User: The target is a flavin reductase family protein from Actinomycetes, possibly just one domain of it, and the binder is a nanobody.

Target: MTTLESSLHPIDPHRMRAVMAKVPTSVAVVAGDPDGRAALVIGSFVSVSLEPSLVGFFVDRSSTSWPKLRTADLLGISVLSSRQHSMCDKIGRKHEDRFDEAHWTKGPLGSPVLPGAVAHIECRIEQVSPAGDHELVLVRVIGLSEGETTDPLVFHDRGYAGLTAR

Starting nanobody: QVQLQESGGGLVQAGGSLRLSCAASGTTSNDYVMGWYRQAPGKQREWVAGISFDGITRYADFVKGRFTISRDNAKNTVFLQMNSLKPEDTAVYYCNRVDPVGYGGGAPWGKGTQVTVSS

A model of the two together, with the target as the first chain:
């Protein structure tokens, strides 16, 4: 029997990206202090389970930040507000001042988070699983809080956007 | 909205002890984590210790072994036992459940409680 892969029509990666750009996503920053600060931007943050309390995200296997970040015993996730697009760019492009202490604070359990976010989650890695050219990271929530900022940062059509209340 | 009140500060000699309390009102659940922060004059506020709803504790390196955080969920109160105090522990101490920097860069911090350690 031919394998499933021999019967599949391959999708052009450029078309895949173009169509997926139409899907609006949240923007979050995952950070930790394993041996100095590490952080990465994610667009795939999702709620997974209420009992146990799990959230998830996907990390590109090519990420140069994830190998260090993965070793942290506690991770801080900042779900970004519409005001934080410049900090999102700074972290994503690895600007030299992205870890300047003026940009960061700590959540109640001591994980690094970005002030002004719509939500903060302090968590530990529960499971990491293969997902094609990415890894699925499931994290156990051990602390969470709402920020005072309510307008989330949205990524859509290769650009930043916000929400309009109805 | 949760309202937090810090108490238990004071003047103490180096080597002495104090116990801080953080009482919460307006909460409907014990799901929140709580952290202690401090701010000395002219310095940025810094994280000191934290406790989760199920008792997981964490401490900044500069206080490990000297401070102990605990909570009484029935009274919605979190405590910070501070032993072996040093002059560099002098600061206003704050507790908080939410992002310390709120919308537009402002945090809904309380008045805090002053701790002064004399040499």
């Amino acid at each position: 029997m031919t394998t499933l892969e021999s019967s599949l029509h391959p999708i052009d990666p450029h078309r895949m990206r173009a169509v997926m750009a139409k899907v609006p996503t949240s923007v979050a920053v995952v950070a930790g202090d394993p041996d100095g600060r590490a952080a990465l931007v994610i667009g795939s943050f999702v709620s997974v389970s209420l009992e146990p309390s799990l959230v998830g995200f996907f990390v590109d296997r090519s990420s140069t930040s994830w190998p260090k970040l993965r070793t942290a015993d506690l991770l801080g996730i900042s779900v970004l507000s519409s005001r934080q697009h410049s900090m999102c760019d700074k972290i994503g492009r690895k600007h030299e001042d992205r870890f300047d202490e003026a940009h960061w604070t700590k959540g109640p359990l001591g994980s690094p988070v970005l002030p002004g976010a719509v939500a903060h989650i302090e968590c530990r890695i529960e499971q990491v699983s293969p997902a094609g050219d990415h890894e699925l990271v499931l994290v156990r929530v051990i602390g969470l809080s709402e920020g005072e900022t309510t307008d989330p940062l949205v990524f859509h059509d290769r650009g930043y956007a916000g929400l309009t209340a109805r | 909205q949760v309202q937090l009140q810090e108490s238990g500060g004071g003047l103490v000699q180096a080597g002495g002890s104090l116990r801080l309390s953080c009482a919460a009102s307006g909460t409907t659940s014990n799901d929140y984590v709580m952290g202690w922060y401090r701010q000395a004059p002219g310095k940025q506020r810094e994280w000191v210790a934290g406790i989760s709803f199920d008792g997981i504790t964490r401490y900044a390196d500069f206080v490990k072994g000297r401070f102990t955080i605990s909570r009484d969920n029935a009274k919605n109160t979190v405590f910070l036992q501070m032993n072996s105090l040093k002059p560099e522990d002098t600061a206003v101490y704050y507790c908080n459940r939410v992002d310390p920097v709120g919308y537009g860069g402002g945090a809904p911090w309380g008045k805090g409680t002053q701790v002064t350690v004399s040499s």

Where is the site?

Reply: It centers on target residues K106 to S111, including a loop at P108 and L109. Nearby lie D73, L74, R124 and the strand from I142 to S145. Numbering is sequential along each chain, with no antibody scheme applied. All structures and effects on binding here are computed from predicted interfaces, and none is measured.

User: What does the binder mutation V98K do?

Reply: It is expected to hurt. V98, in CDR3, only grazes the target's S145, while lysine packs against both S145 and P108. The added contact doesn't explain the decline, though placing an unpaired charge there may carry a cost.

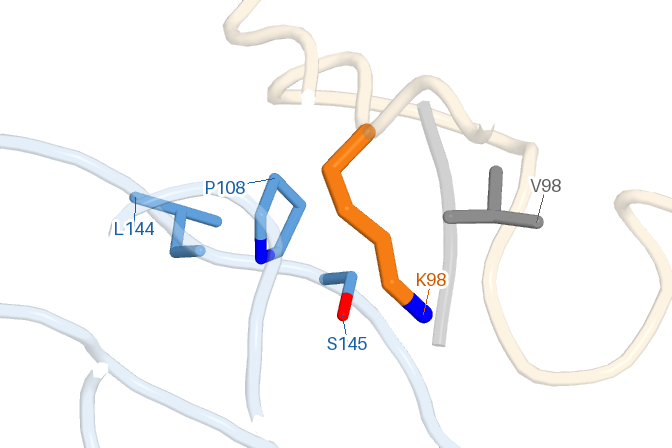
V98K near target P108, L144 and S145, with the old side chain gray, the new one orange and target residues blue. Each close-up shows one of several predicted models, with close polar atoms joined by dashes; the description keeps to bonds found in a majority of the models.

User: And G35K, in CDR1?

Reply: This mutant is far less likely to bind, by the model, and has no reliable pose. G35 lies just against the target's P108, probably leaving too little room for a long side chain.

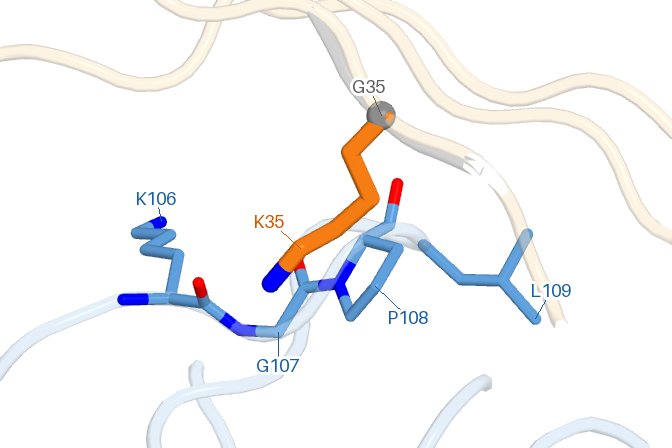
G35K overlaid on the earlier pose, beside target K106 to L109.

User: What about G50W, R58F and D99W together?

Reply: They are expected to hurt badly. In CDR2, G50 skims the target's P108 and L109, and R58 packs against L74 and L109. CDR3's D99 brushes S145. With three aromatics substituted, no convincing complex emerges, and the blame can't be divided.

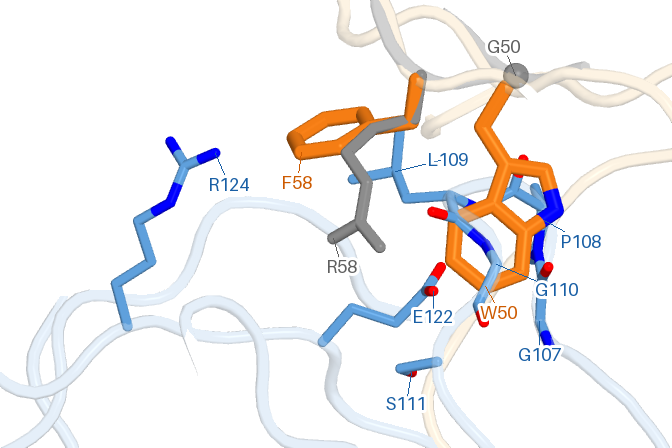
R58F and G50W overlaid on the earlier pose, near target P108, L109 and R124.

User: And R58W alone?

Reply: Binding again becomes much less likely in the model, with no dependable pose. R58 sits near the target's positive R124, so removing its charge might seem useful. But a rigid indole apparently can't replace the flexible arginine against L74 and L109.

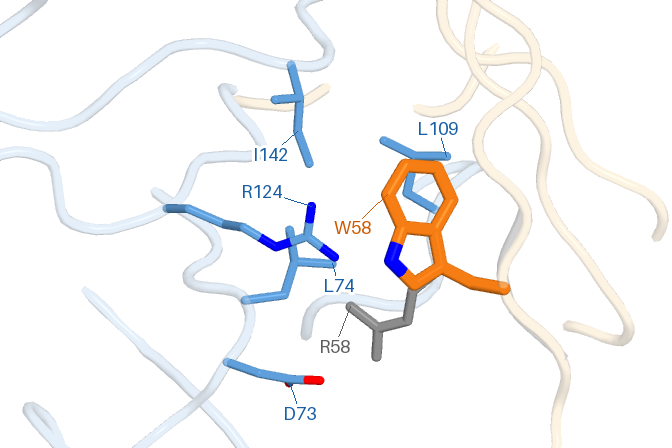
R58W overlaid on the earlier pose, among target D73, L74, L109 and R124.

User: How do S52Q and G102N fare?

Reply: The pair is expected to do serious harm, leaving the placement uncertain. CDR2's S52 rests on the target's L109, while CDR3's G102 has no consistent contact. Glutamine may crowd L109, but asparagine could also disturb CDR3.

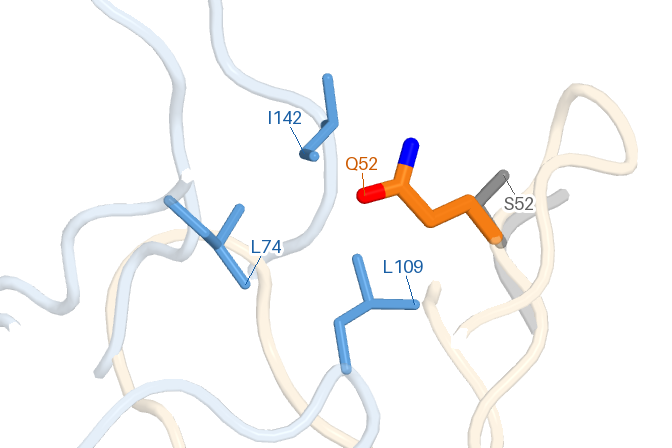
S52Q overlaid on the earlier pose, near target L74, L109 and I142.

User: What happens with M34S and Y103E?

Reply: The mutant is more likely to bind, by the model, and becomes the working design. CDR1 position 34 grazes the target's P108 with either residue, and CDR3 position 103 makes no lasting contact, so the effect may be indirect.

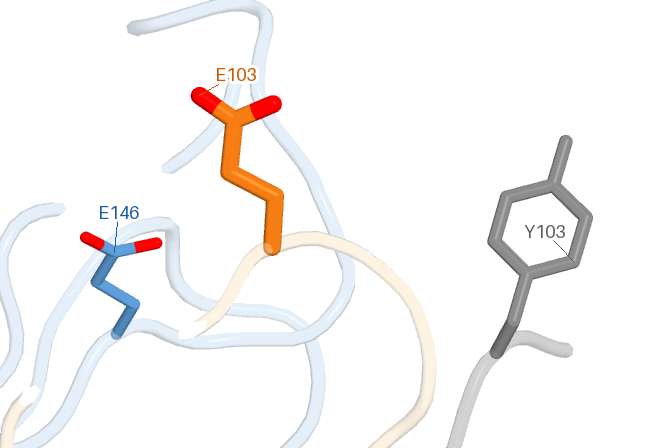
Y103E near target E146, with the old binder overlaid on the new pose.

User: On that background, what does R58H do?

Reply: It is expected to hurt greatly. In the working design, R58 forms a salt bridge with the target's D73, packs against L74 and L109, and hydrogen bonds to L109's backbone. Histidine, shorter and mostly neutral, keeps only the L109 packing, and the binder's V98 also loses its packing on P108. Arginine's reach and charge both seem to matter.

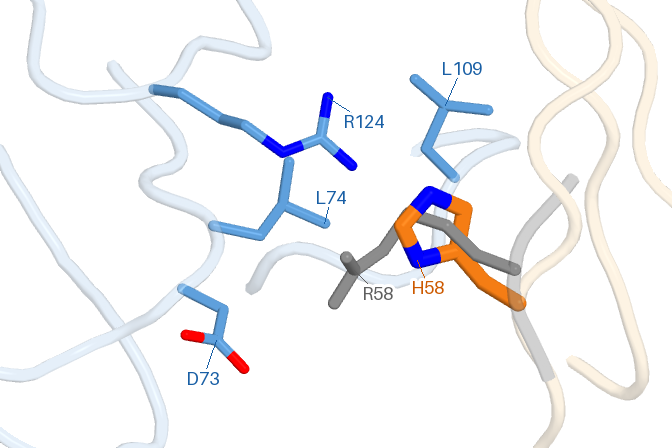
R58H with target D73, L74, L109 and R124.

User: What about I56L, in CDR2?

Reply: It is expected to help and is carried forward. Isoleucine only brushes the target's R124, whereas leucine also lightly touches L74 and L109. Its shape may suit that hydrophobic patch better, even though the binder's V98 stops packing on P108.

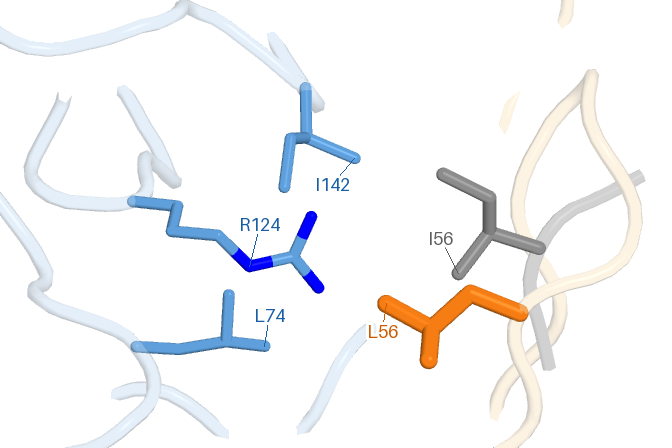
I56L beside target L74, R124 and I142.

User: And D31V, F53Y and G104T?

Reply: The model makes this mutant more likely to bind, so all three join the working design. CDR1 position 31 has no stable contact either way. In CDR2, F53 packs on the target's I142, while tyrosine only skims V141 and I142. CDR3 position 104 still grazes E146. These contacts don't account for the gain.

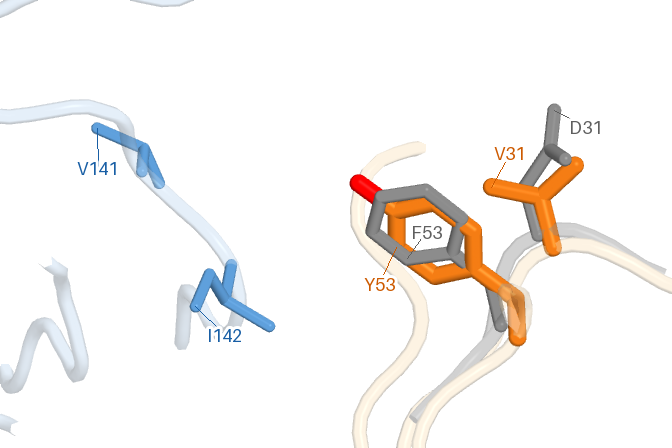
F53Y and D31V, with target V141 and I142.

User: How about V33I, G50P and I51Y?

Reply: Together they make binding far less likely in the model, which finds no trustworthy pose. CDR1's V33 packs against the target's P108, L109 and I142, while G50 and I51 in CDR2 brush P108 and L109. Added bulk could crowd that loop, or proline could distort the binder's backbone.

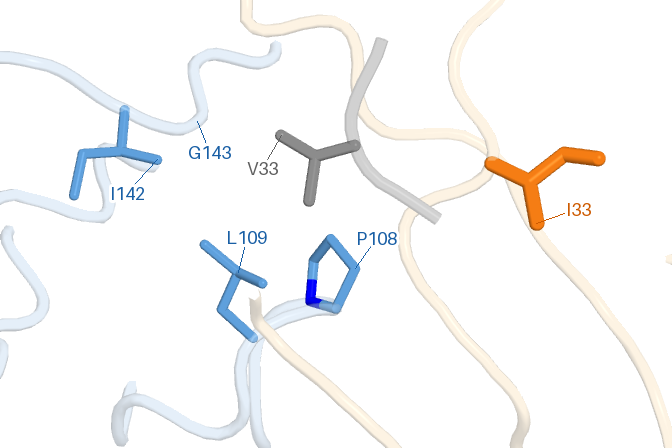
V33I overlaid on the earlier pose, near target P108, L109 and I142.

User: What do V33L and S34M do?

Reply: They are expected to hurt. Leucine keeps the target's L109 and I142 and adds G143, but gives up valine's packing on P108. The restored methionine grazes P108 just as serine does. Losing that packing may matter, though neither mutation is isolated.

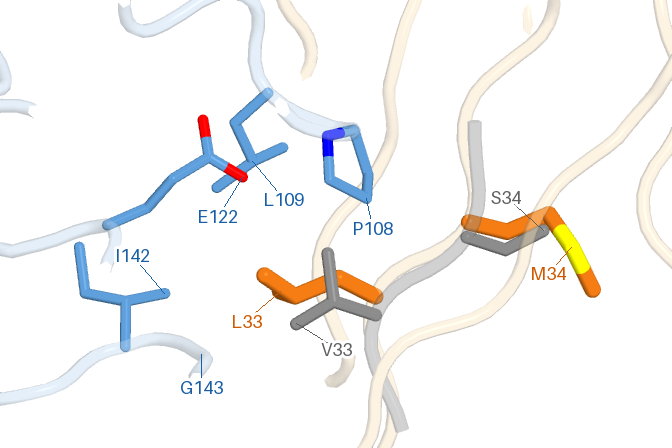
V33L and S34M near target P108, L109, I142 and G143.

User: And G50I with L56Q?

Reply: By the model, this mutant is much less likely to bind and has no settled position. Isoleucine adds bulk where glycine skims the target's P108 and L109, and glutamine puts a polar group beside L74 and L109. Either could be responsible.

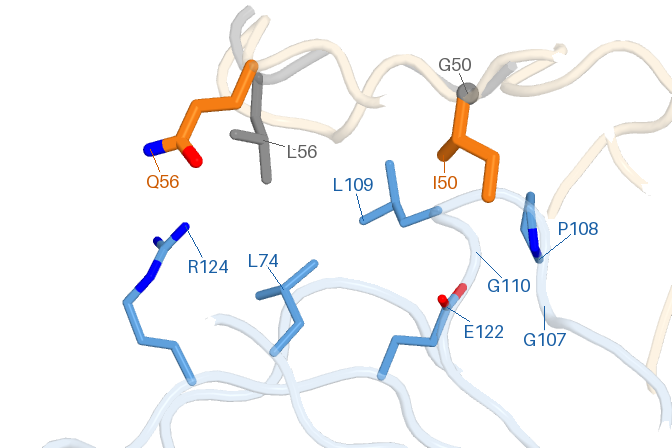
G50I and L56Q overlaid on the earlier pose, near target L74, P108, L109 and R124.

User: What about G50R, N96F and G105R?

Reply: Heavy damage is expected, and no reliable complex forms in the prediction. G50 and CDR3's N96 both lightly touch the target's P108, while G105 brushes E146. Arginine at 105 might pair with that glutamate, but two large residues around P108 plausibly obstruct the fit.

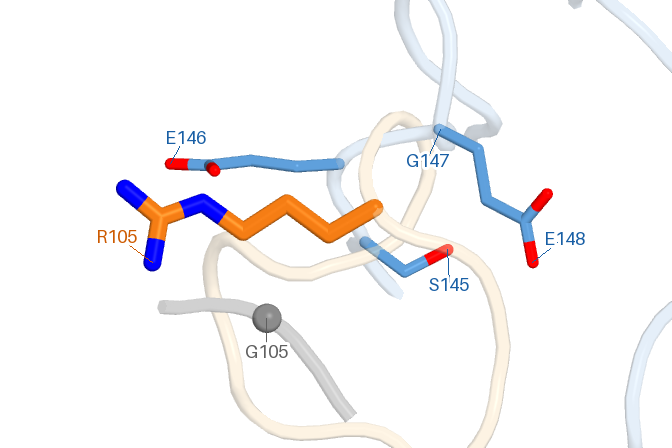
G105R overlaid on the earlier pose, beside target S145 to E148.

User: How do V33L, G35M and L56D fare?

Reply: They are expected to hurt severely, with no credible pose. V33L retains a pose in its earlier pairing, so suspicion falls more on the others. Methionine may crowd the target's P108, as lysine seems to at 35, and aspartate brings charge beside L74 and L109.

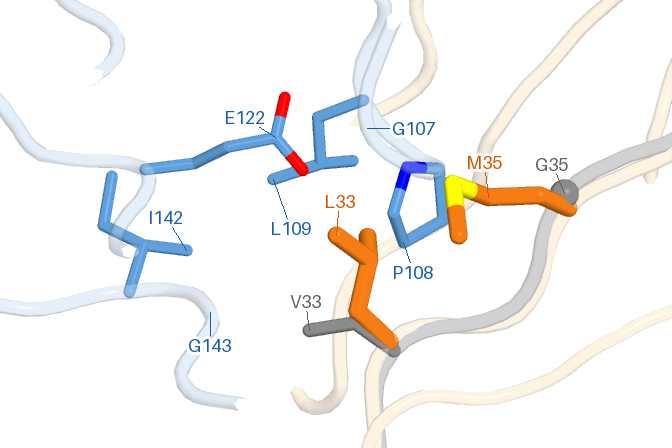
V33L and G35M overlaid on the earlier pose, near target P108, L109 and I142.

User: And S52T with Y53M?

Reply: The modelled chance of binding drops sharply. Threonine still packs on the target's L109, but methionine loses tyrosine's light contact with V141 and I142. So small a contact change doesn't fully explain so large a fall.

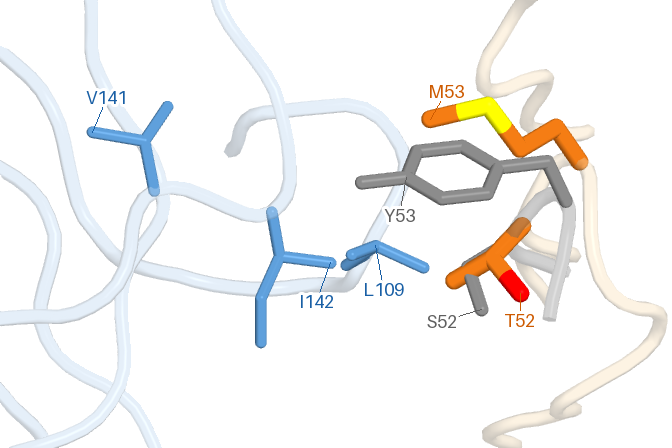
S52T and Y53M with target L109, V141 and I142.

User: What does P100L do?

Reply: It is expected to help, and it enters the working design. CDR3's P100 has no persistent contact, whereas leucine packs against the target's L144. The binder's N96 also now packs on P108. Leucine probably adds a hydrophobic foothold, and removing proline may let the loop settle.

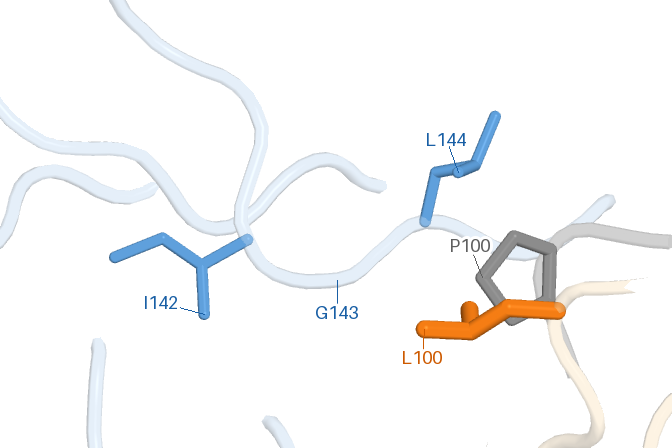
P100L beside target I142, G143 and L144.

User: What about G50P and L56I?

Reply: That mutant is far less likely to bind, by the model, and lacks a clear pose. L56 now brushes the target's R124 and I142, and G50 still skims P108 and L109. Earlier designs keep their pose with isoleucine at 56, making proline the likelier cause.

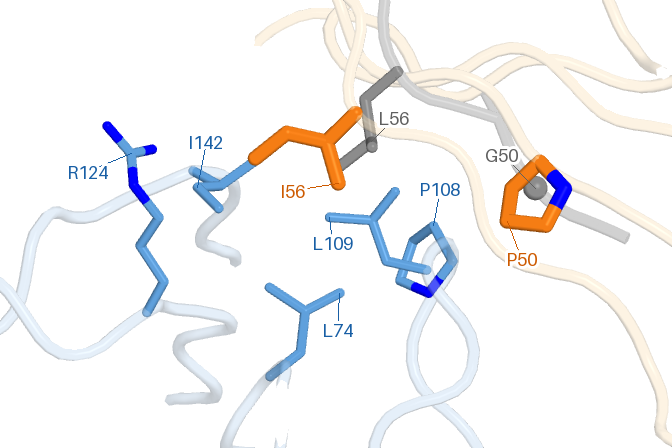
L56I and G50P overlaid on the earlier pose, near target P108, L109, R124 and I142.

User: And S34L with N96P?

Reply: The pair is expected to hurt. Position 34 still grazes the target's P108, but proline loses N96's packing there. The pose shifts, and the binder's R58 trades its hydrogen bond to L109's backbone for packing on that residue. Proline may be reshaping the base of CDR3, though leucine could contribute.

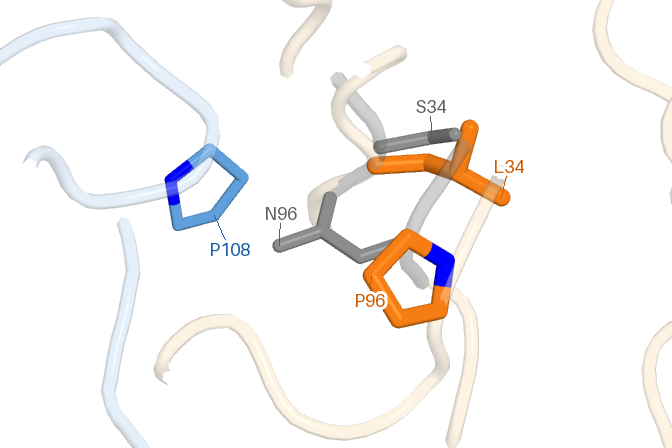
S34L and N96P beside target P108.

User: Which design comes out best overall?

Reply: The one carrying D31V, M34S, F53Y, I56L, P100L, Y103E and G104T. By the model, it is far more likely to bind than the start, and its interface is confidently predicted.

Final nanobody: QVQLQESGGGLVQAGGSLRLSCAASGTTSNVYVSGWYRQAPGKQREWVAGISYDGLTRYADFVKGRFTISRDNAKNTVFLQMNSLKPEDTAVYYCNRVDLVGETGGAPWGKGTQVTVSS

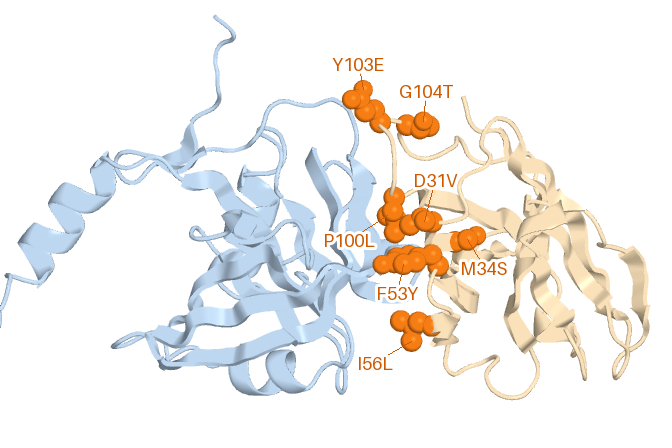
The whole final complex, with the target pale blue, the binder pale orange and side chains that differ from the start as orange spheres.

User: So what does this target want from a binder?

Reply: The predictions favor a close fit around the target's P108 and L109. Two binder framework aromatics, never varied here, hold that stretch. Y37 hydrogen bonds to the backbone of K106 and G107, while W47 bonds to P108's backbone and packs against K106, L109 and G110. The compact V33 covers P108, L109 and G143, the small S52 meets L109, and N96 rests on P108.

On one flank, the predictions favor arginine at binder position 58, reaching the target's D73, L74 and L109 backbone, with leucine at 56. On the other, they favor hydrophobic CDR3 residues, with V98 on S145 and L100 on L144.

They argue against replacing the binder's R58 with a ring, putting lysine at 98, or enlarging G35 or G50. Every mutant that alters either glycine loses its predicted pose, although G50 only ever changes alongside other residues.